A binder at this site on an ABM domain-containing protein from Streptomycetaceae meets three kinds of chemistry side by side: positively charged arginines, a hydrophobic helical patch, and exposed backbone leading into a strand. The problem is to cover the greasy surface without stripping water from the nearby polar groups and leaving them unpartnered.

The target's sequence is: MDDARPGEVVVIARWSPSAGRSETIAVLLPELIQQSRAEPGCLGYQAYRPDGADNGDFVLVERYADQSALDAHRNSVHFRTLVLERIVPLLADRHAVVTTVQ

The starting design, a 93-residue minibinder, is: MSKEEKEFAKLSDAMVEALDNKDFEAFKKNAKKIADLGFPISAKKEGKFFRLFSPDGKVSLSGNPKDEEDKLVLEAKLKHFRKLFKEQLKKKR

Folding the sequences together gives this model.
């Protein structure tokens, strides 16, 4: 008998660093990735450098089991301390799309 | 906190509330009040985005109903701006 799972939630974000700040953000990413992947409801968390990016932009692809798992990520200590307190001040722009996988 | 810092924080809270309510007029009004305190920010509405500009760059805030993160990001950016404003106050006063 199959079990129905809630639809997966995918976040695709683009981070555009302030001038000269890309490498500072890059140094923070391994810890952010490791701690996010340790969340029970996180199915994947990857950061990429898009080809041809002028400013050292990052693309993040995040996968969560459901909305509750995404909410838990946003309430985590590592999201607050790494993303909100350290990375966001280093960003000139940030844009995100949140989708539900069917 | 100084009187100016407390006012900055109050105006920052009002901007976050304005974003939450999708109220650009309130967002712009409170950004202007922060600029009047001496921290040069400005707000524009570009399509569905509320954009906040400063010497350090901009913050682009989506109206996407599934992106609850916009509020948290705005709060973090305004906290950073308040830190810069505090340093500016110490330097001049």
């Amino acid at each position: 008998m199959d079990d129905a799972r809630p639809g997966e939630v995918v976040v695709i974000a683009r981070w555009s660093p302030s001038a000269g700040r890309s490498e500072t953000i890059a140094v923070l990413l391994p810890e952010l990735i490791q701690q996010s992947r340790a969340e029970p409801g996180c199915l994947g968390y990857q950061a990429y450098r898009p080809d041809g990016a002028d400013n050292g932009d990052f693309v993040l692809v995040e996968r969560y089991a459901d909305q509750s798992a995404l909410d838990a990520h946003r309430n985590s200590v590592h999201f607050r301390t790494l993303v909100l307190e350290r990375i966001v001040p280093l960003l000139a722009d940030r844009h995100a799309v949140v989708t539900t996988v069917q | 906190m100084s009187k100016e810092e407390k006012e900055f924080a109050k105006l920052s809270d009002a901007m976050v509330e304005a974003l939450d309510n999708k109220d650009f007029e309130a967002f712009k009004k409170n950004a202007k009040k922060i600029a009047d305190l001496g921290f040069p920010i400005s707000a524009k509405k570009e399509g569905k985005f509320f954009r906040l500009f400063s010497p350090d760059g901009k913050v682009s805030l989506s109206g996407n109903p599934k992106d609850e993160e916009d509020k948290l990001v705005l709060e973090a950016k305004l906290k950073h701006f308040r830190k810069l404003f505090k340093e500016q106050l110490k330097k001049k006063r």

Every structure and outcome here is computed, and none is measured.

At the start, the binder's third helix supplies most of the contacts. Its E69 forms salt bridges with target R74 and R94, while D70 pairs with R94 and D67, in the preceding loop, pairs with R74. Binder L72, V73, A76 and H80 lie along target L84, V88 and P89, and binder K77 hydrogen-bonds to the backbone of target V88 and L91. Each round alters the current lead, meaning the best design so far, and is judged against it.

Round 1 makes the replacements D36A+A76G. Binder D36, in the second helix, has no lasting target contact, while A76, in the third, rests against target L84 and V88. Edited this way, the binder is predicted to bind far less strongly, and the starting design stays. No reliable bound arrangement emerges, so there are no new contacts to read. Glycine removes a packing methyl group and tends to loosen helices, which is a plausible cause, but D36A cannot be ruled out.

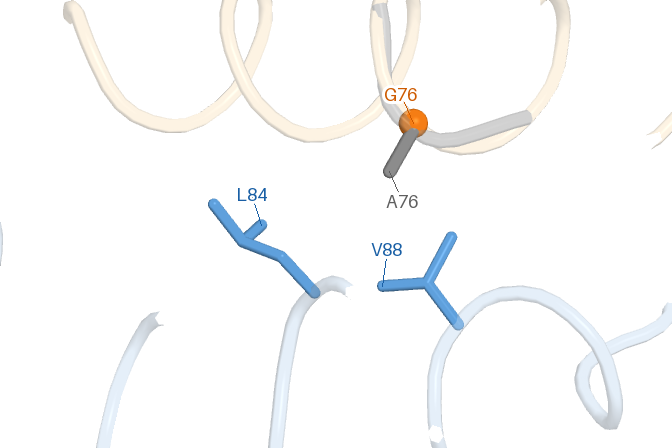
A76G beside target L84 and V88, with the old side chain in gray, the new residue in orange and the target's residues in blue. These views use one predicted model apiece and draw its polar contacts as dashes; a bond that most other predictions lack is treated as absent in the text.

Round 2 tries K66Y+H80F. Binder loop residue K66 hydrogen-bonds to target T100, and H80, in the third helix, leans on target P89. Predicted binding after these replacements is about unchanged, and neither is kept. Y66 finds no regular partner, while F80 still covers P89. Perhaps the hydrogen bond is worth little and either ring suits the proline, although opposing effects could also cancel.

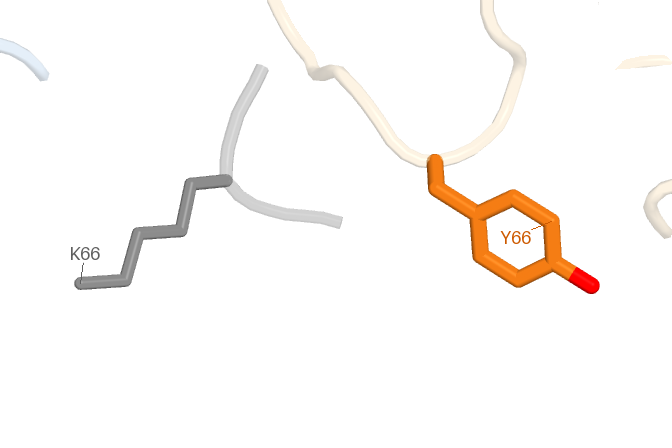
K66Y, with the old binder laid onto the new pose and no target residue near enough to draw.

Round 3 brings D36E+V59E. Binder D36 has no regular target partner, and V59, in a loop, only grazes target A92. Swap these in and the design ends up a stronger binder in the prediction, becoming the current lead. E36 remains unengaged, whereas E59 packs against A92 and hydrogen-bonds to target S18. A carboxylate suits a serine hydroxyl, which suggests an explanation, but this round cannot divide the credit between the replacements.

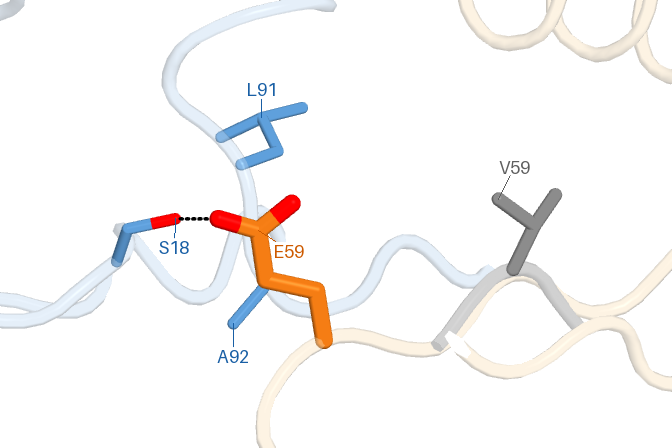
V59E near target S18, L91 and A92, with the old binder laid onto the new pose.

Round 4 is F49Y, in the binder's second strand. F49 touches target H95 in the starting design but has no persistent contact in the current lead. The replacement pushes predicted binding upward and is carried forward. Y49 has no persistent contact either, and binder E69 stops packing against target R94, so the contacts do not explain the gain.

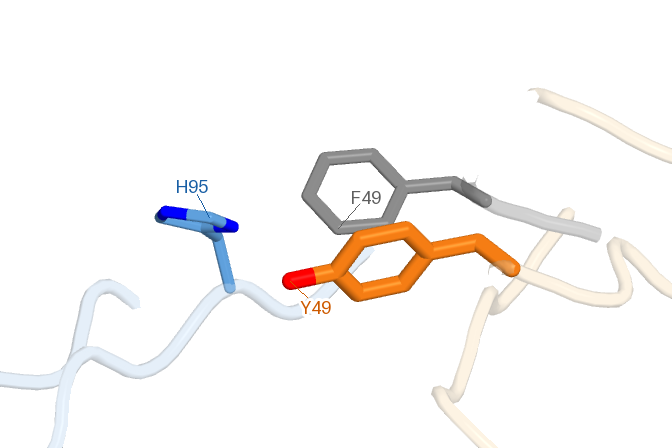
F49Y shown with target H95.

Round 5 tests E59L, at the binder glutamate that touches target S18 and A92. Expected affinity shows a steep decline from the current lead, so E59 stays. L59 merely brushes target D93 and R94, and binder S60 loses its backbone hydrogen bond with A92, although binder E69 regains its packing on R94. Leucine's side chain cannot hydrogen-bond, and it probably seats the loop poorly against this polar edge.

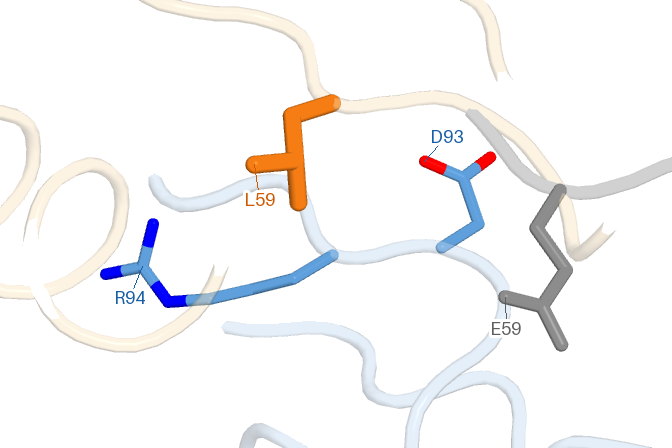
E59L near target D93 and R94, with the old binder laid onto the new pose.

Round 6 makes L61A in the binder's third strand, where leucine lies against target D93 and R94. This variant gives a large predicted loss of affinity and is dropped. A61 hardly reaches D93. Binder S60 gains a hydrogen bond to the backbone of target A92, but binder E59 loses its bond to target S18. Trimming leucine to a methyl group likely leaves a gap in the packing.

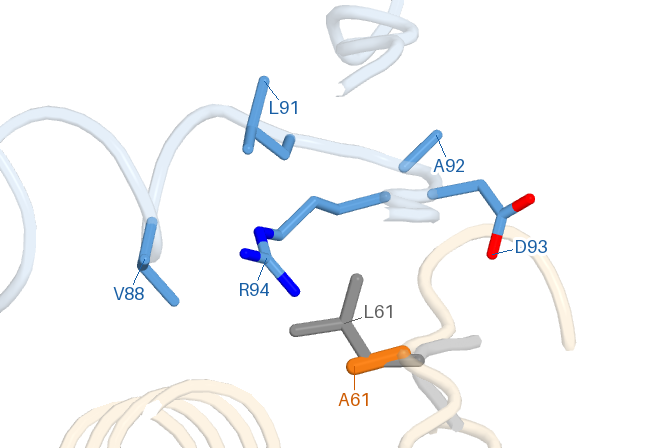
L61A among target V88, L91, A92, D93 and R94.

Round 7 combines E59V+E69D. Binder E59 touches target S18 and A92, while E69 lies against target R74 and F79 and forms salt bridges with R74 and R94. With these edits, the binder is expected to bind much less strongly, and both are discarded. V59 only skims target L91, A92 and D93, and D69 keeps just the R74 bridge. New contacts from binder L72 to R74 and binder K77 to the target's P89 backbone do not compensate. Aspartate may be too short to span both arginines, but the return to valine could also contribute.

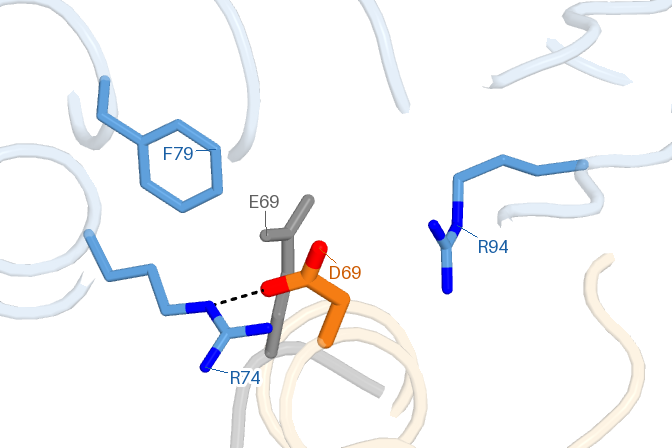
E69D with target R74, F79 and R94.

Round 8 tries L61F, again at the binder leucine lying on target D93 and R94. Modelled binding afterward is roughly unchanged, and leucine stays. F61 holds no consistent target contact. Binder S60 gains a hydrogen bond to D93, while those from binder E59 to target S18 and binder K77 to target V88 disappear. Since phenylalanine is tolerated and alanine is not, bulk here may support the local structure more than any particular contact. The S18 bond also appears dispensable in this setting.

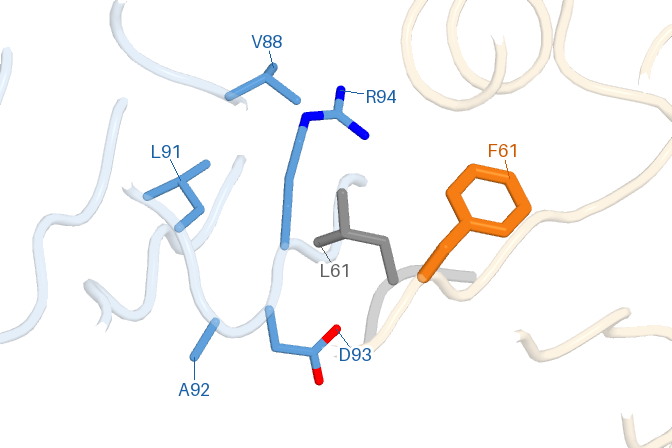
L61F among target V88, L91, A92, D93 and R94.

Round 9 introduces D67W, where the binder's loop aspartate forms a salt bridge with target R74. Swap in tryptophan and the design ends up a far weaker predicted binder, so D67 remains. W67 settles on target V98, and binder Y49 meets target H95, but the bridge is gone. The added packing seems a poor trade for a negative charge near arginine, and the large ring may also disturb the loop.

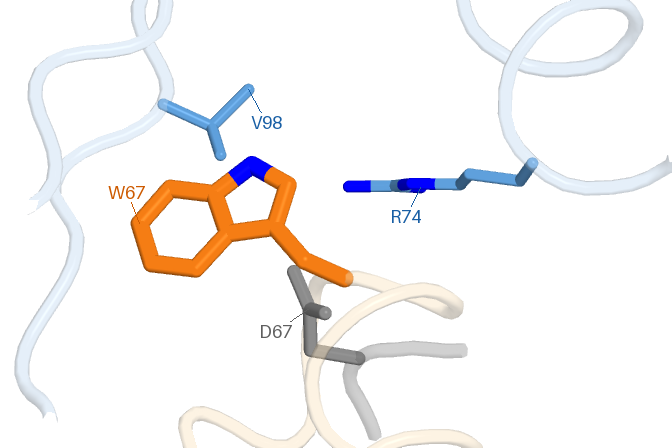
D67W with target R74 and V98.

Round 10 is E69F, at the binder glutamate that lies on target R74 and F79 and bridges R74 and R94. It pushes computed binding sharply downward and is not kept. F69 still lies on R74 and F79, and binder Y49 picks up target H95, but both salt bridges vanish. Because the packing survives, the missing charge is the likely cause.

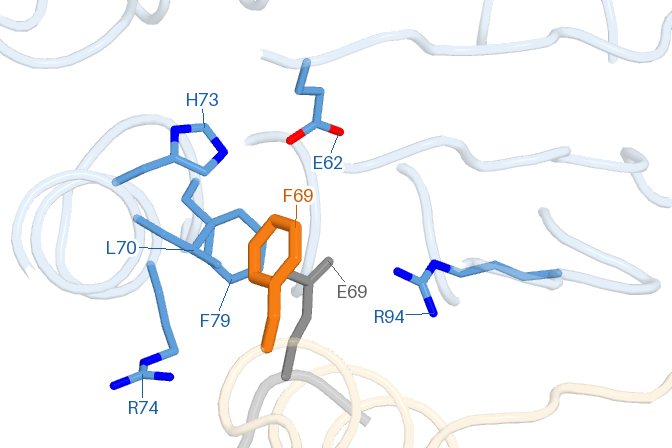
E69F surrounded by target E62, L70, H73, R74, F79 and R94.

Round 11 makes F81Y at a position in the binder's third helix with no sustained target contact. Predicted affinity registers an improvement over the current lead, and this variant takes its place. Y81 has no sustained contact either, though binder E69 again packs against target R94. The hydroxyl might adjust how the helix sits, but the contacts offer no direct explanation.

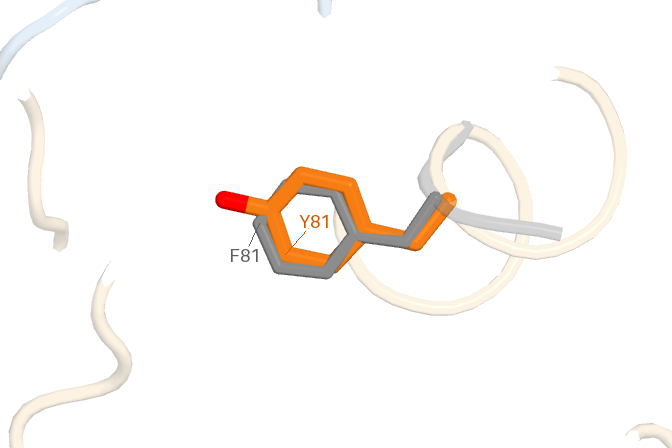
F81Y, with no target residue close enough to draw.

Round 12 pairs L61P+E69M. Binder L61 rests on target D93 and R94, while E69 packs against target R74, F79 and R94 and bridges both arginines. The variant yields a large loss in predicted affinity and is set aside. P61 only grazes target A92 and D93, and M69 keeps the packing without the bridges. Binder K77 gains a hydrogen bond to the target's P89 backbone but stops packing on V88. Lost charge and a proline-distorted strand are both plausible causes, and they cannot be separated here.

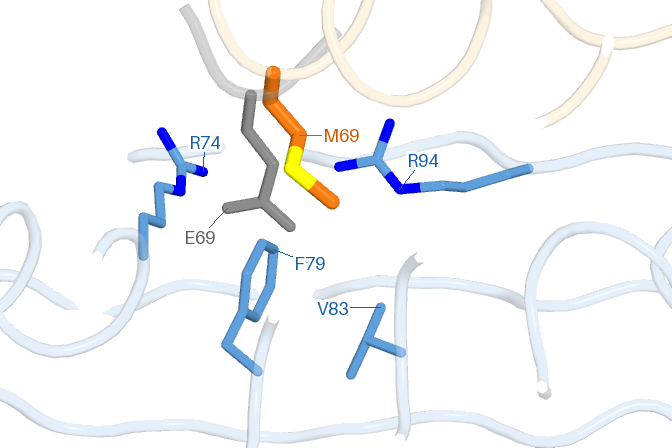
E69M with target R74, F79, V83 and R94.

Round 13 tests E17K in the binder's first helix, where the glutamate has no regular target partner. So edited, the binder is predicted to bind about as strongly as before, and the current lead stands. K17 finds no partner either, which suggests that this charge lies too far from the interface to matter much.

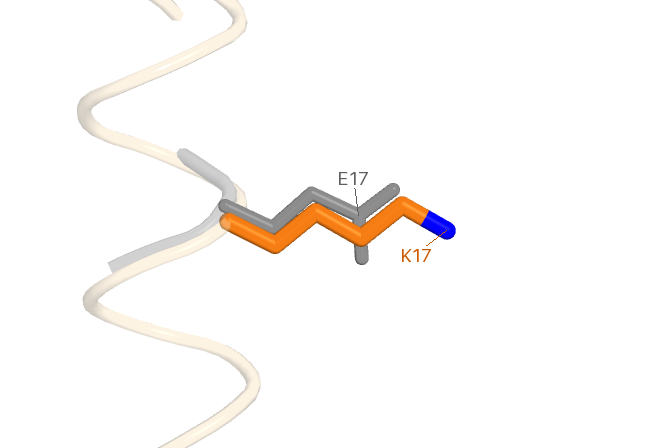
E17K, with no target residue within drawing range.

Round 14 makes K32R at a lysine in the binder's second helix that lacks a lasting target contact. Computed binding after the replacement is essentially unchanged, and K32 is retained. Arginine keeps the charge and likewise stays unengaged, so the target probably sees much the same surface.

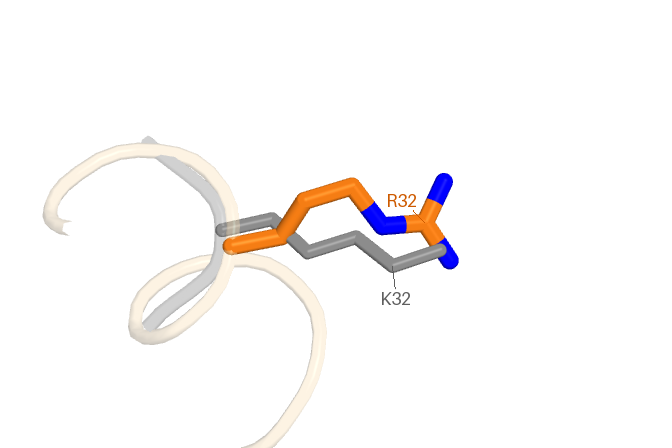
K32R, with no target residue near enough to appear.

Round 15 tries E59I, where the binder's glutamate hydrogen-bonds to target S18 and rests on A92. Put isoleucine in and the design comes out a much weaker binder in the prediction, so it is dropped. I59 keeps the A92 packing but not the hydrogen bond, and binder K77 no longer packs against target V88. Hydrophobic contact with A92 apparently cannot stand in for a polar side chain.

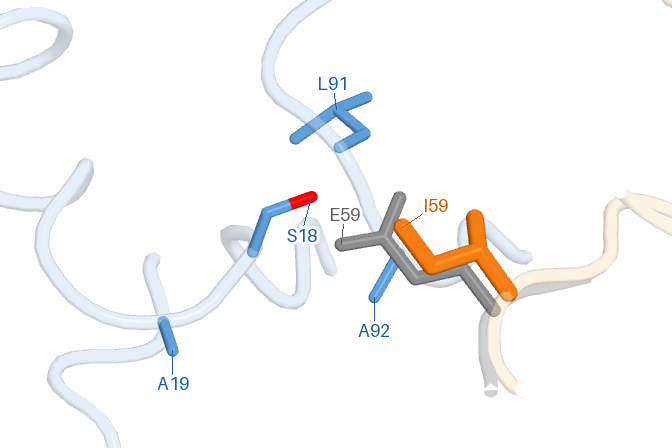
E59I with target S18, A19, L91 and A92.

Round 16 revisits E59L, now with Y81 in the binder and E59 still touching target S18 and A92. It drives expected binding far downward, and glutamate stays. L59 makes only glancing contact with those residues, and the backbone bond between binder S60 and target A92 is lost again. Every design with valine, leucine or isoleucine here trails the glutamate design it is compared with, which points to a preference for polarity.

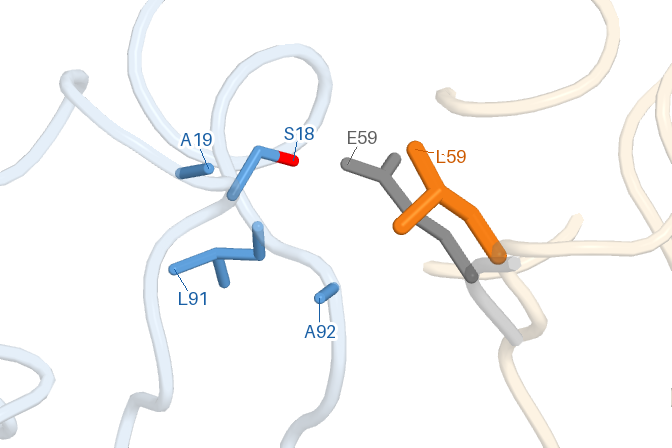
E59L with target S18, A19, L91 and A92.

Round 17 applies L61A to the same current lead, whose leucine lies against target D93 and R94. Modelled affinity shows a large decline, and L61 is retained. A61 scarcely meets D93, and binder E69 loses its packing on R94. The side effects differ from those in round 6, so the missing bulk is the likelier common cause.

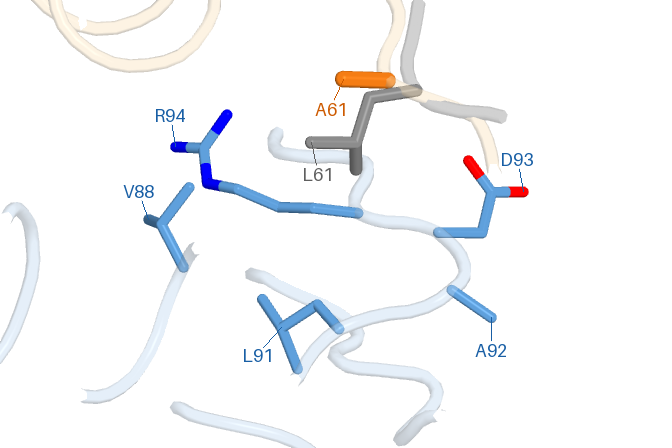
L61A beside target V88, L91, A92, D93 and R94.

Round 18 combines D70E+K79T in the binder's third helix. D70 forms a salt bridge with target R94, while K79 has no consistent target contact. This variant brings a large predicted loss of affinity, and neither replacement is kept. E70 only brushes target R94 and A96, and T79 stays unengaged. The extra methylene may carry the carboxylate out of position, though threonine, which is poorly suited to helices, could share the blame.

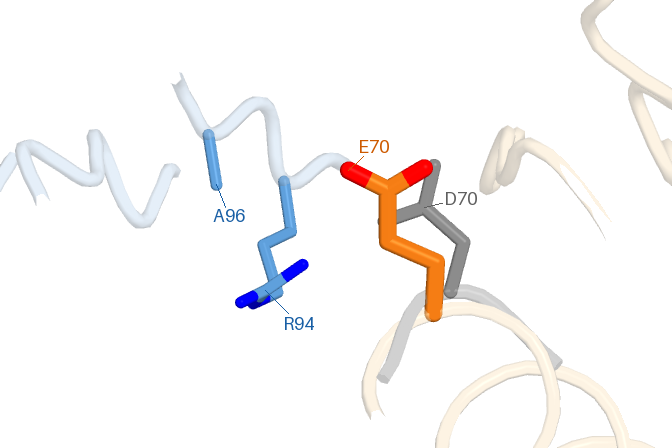
D70E with target R94 and A96.

The best design overall is the one from round 11, carrying D36E+F49Y+V59E+F81Y. It is predicted to bind far more strongly than the starting design, and its interface is modelled with confidence.

Its sequence is: MSKEEKEFAKLSDAMVEALDNKDFEAFKKNAKKIAELGFPISAKKEGKYFRLFSPDGKESLSGNPKDEEDKLVLEAKLKHYRKLFKEQLKKKR

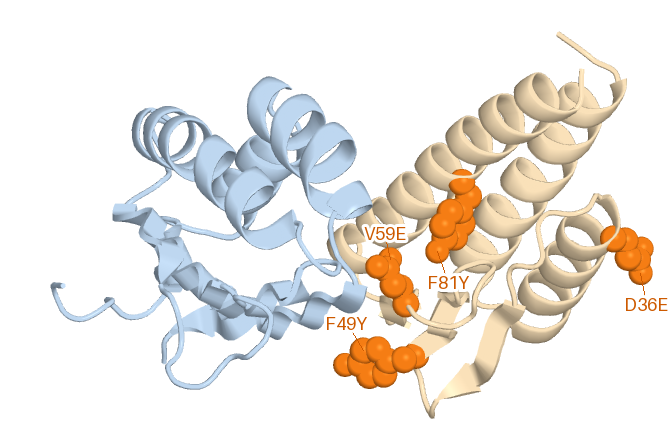
The whole final complex, with the target in pale blue, the binder in pale orange and the side chains that differ from the start as orange spheres.

For this target, the predictions favor well-placed acids facing its R74 and R94. That means glutamate at binder position 69, where it reaches both, and probably aspartate at 70. Aspartate is also preferred to tryptophan at 67, although its salt bridge is not among the final design's contacts. Along target L84, V88 and P89, the favored design keeps the packing of binder L72, V73, A76 and H80, with K77 bonding to the target backbone. None of these five is varied alone, so their exact requirements remain open.

At the target's strand, the predictions favor glutamate at binder position 59, near target S18, and a bulky hydrophobic residue such as leucine at 61. Between them, binder S60 pairs with the backbone of target A92, and binder R51 adds a salt bridge to target D93. Tyrosine is favored at binder positions 49 and 81 for reasons the contacts leave unclear. The changes to avoid are aliphatic side chains at 59, a small residue at 61, and trading interface acids for hydrophobic bulk. Proline at 61, glycine at 76 and changes in acid length at 69 or 70 also deserve caution, though each is seen only alongside another replacement.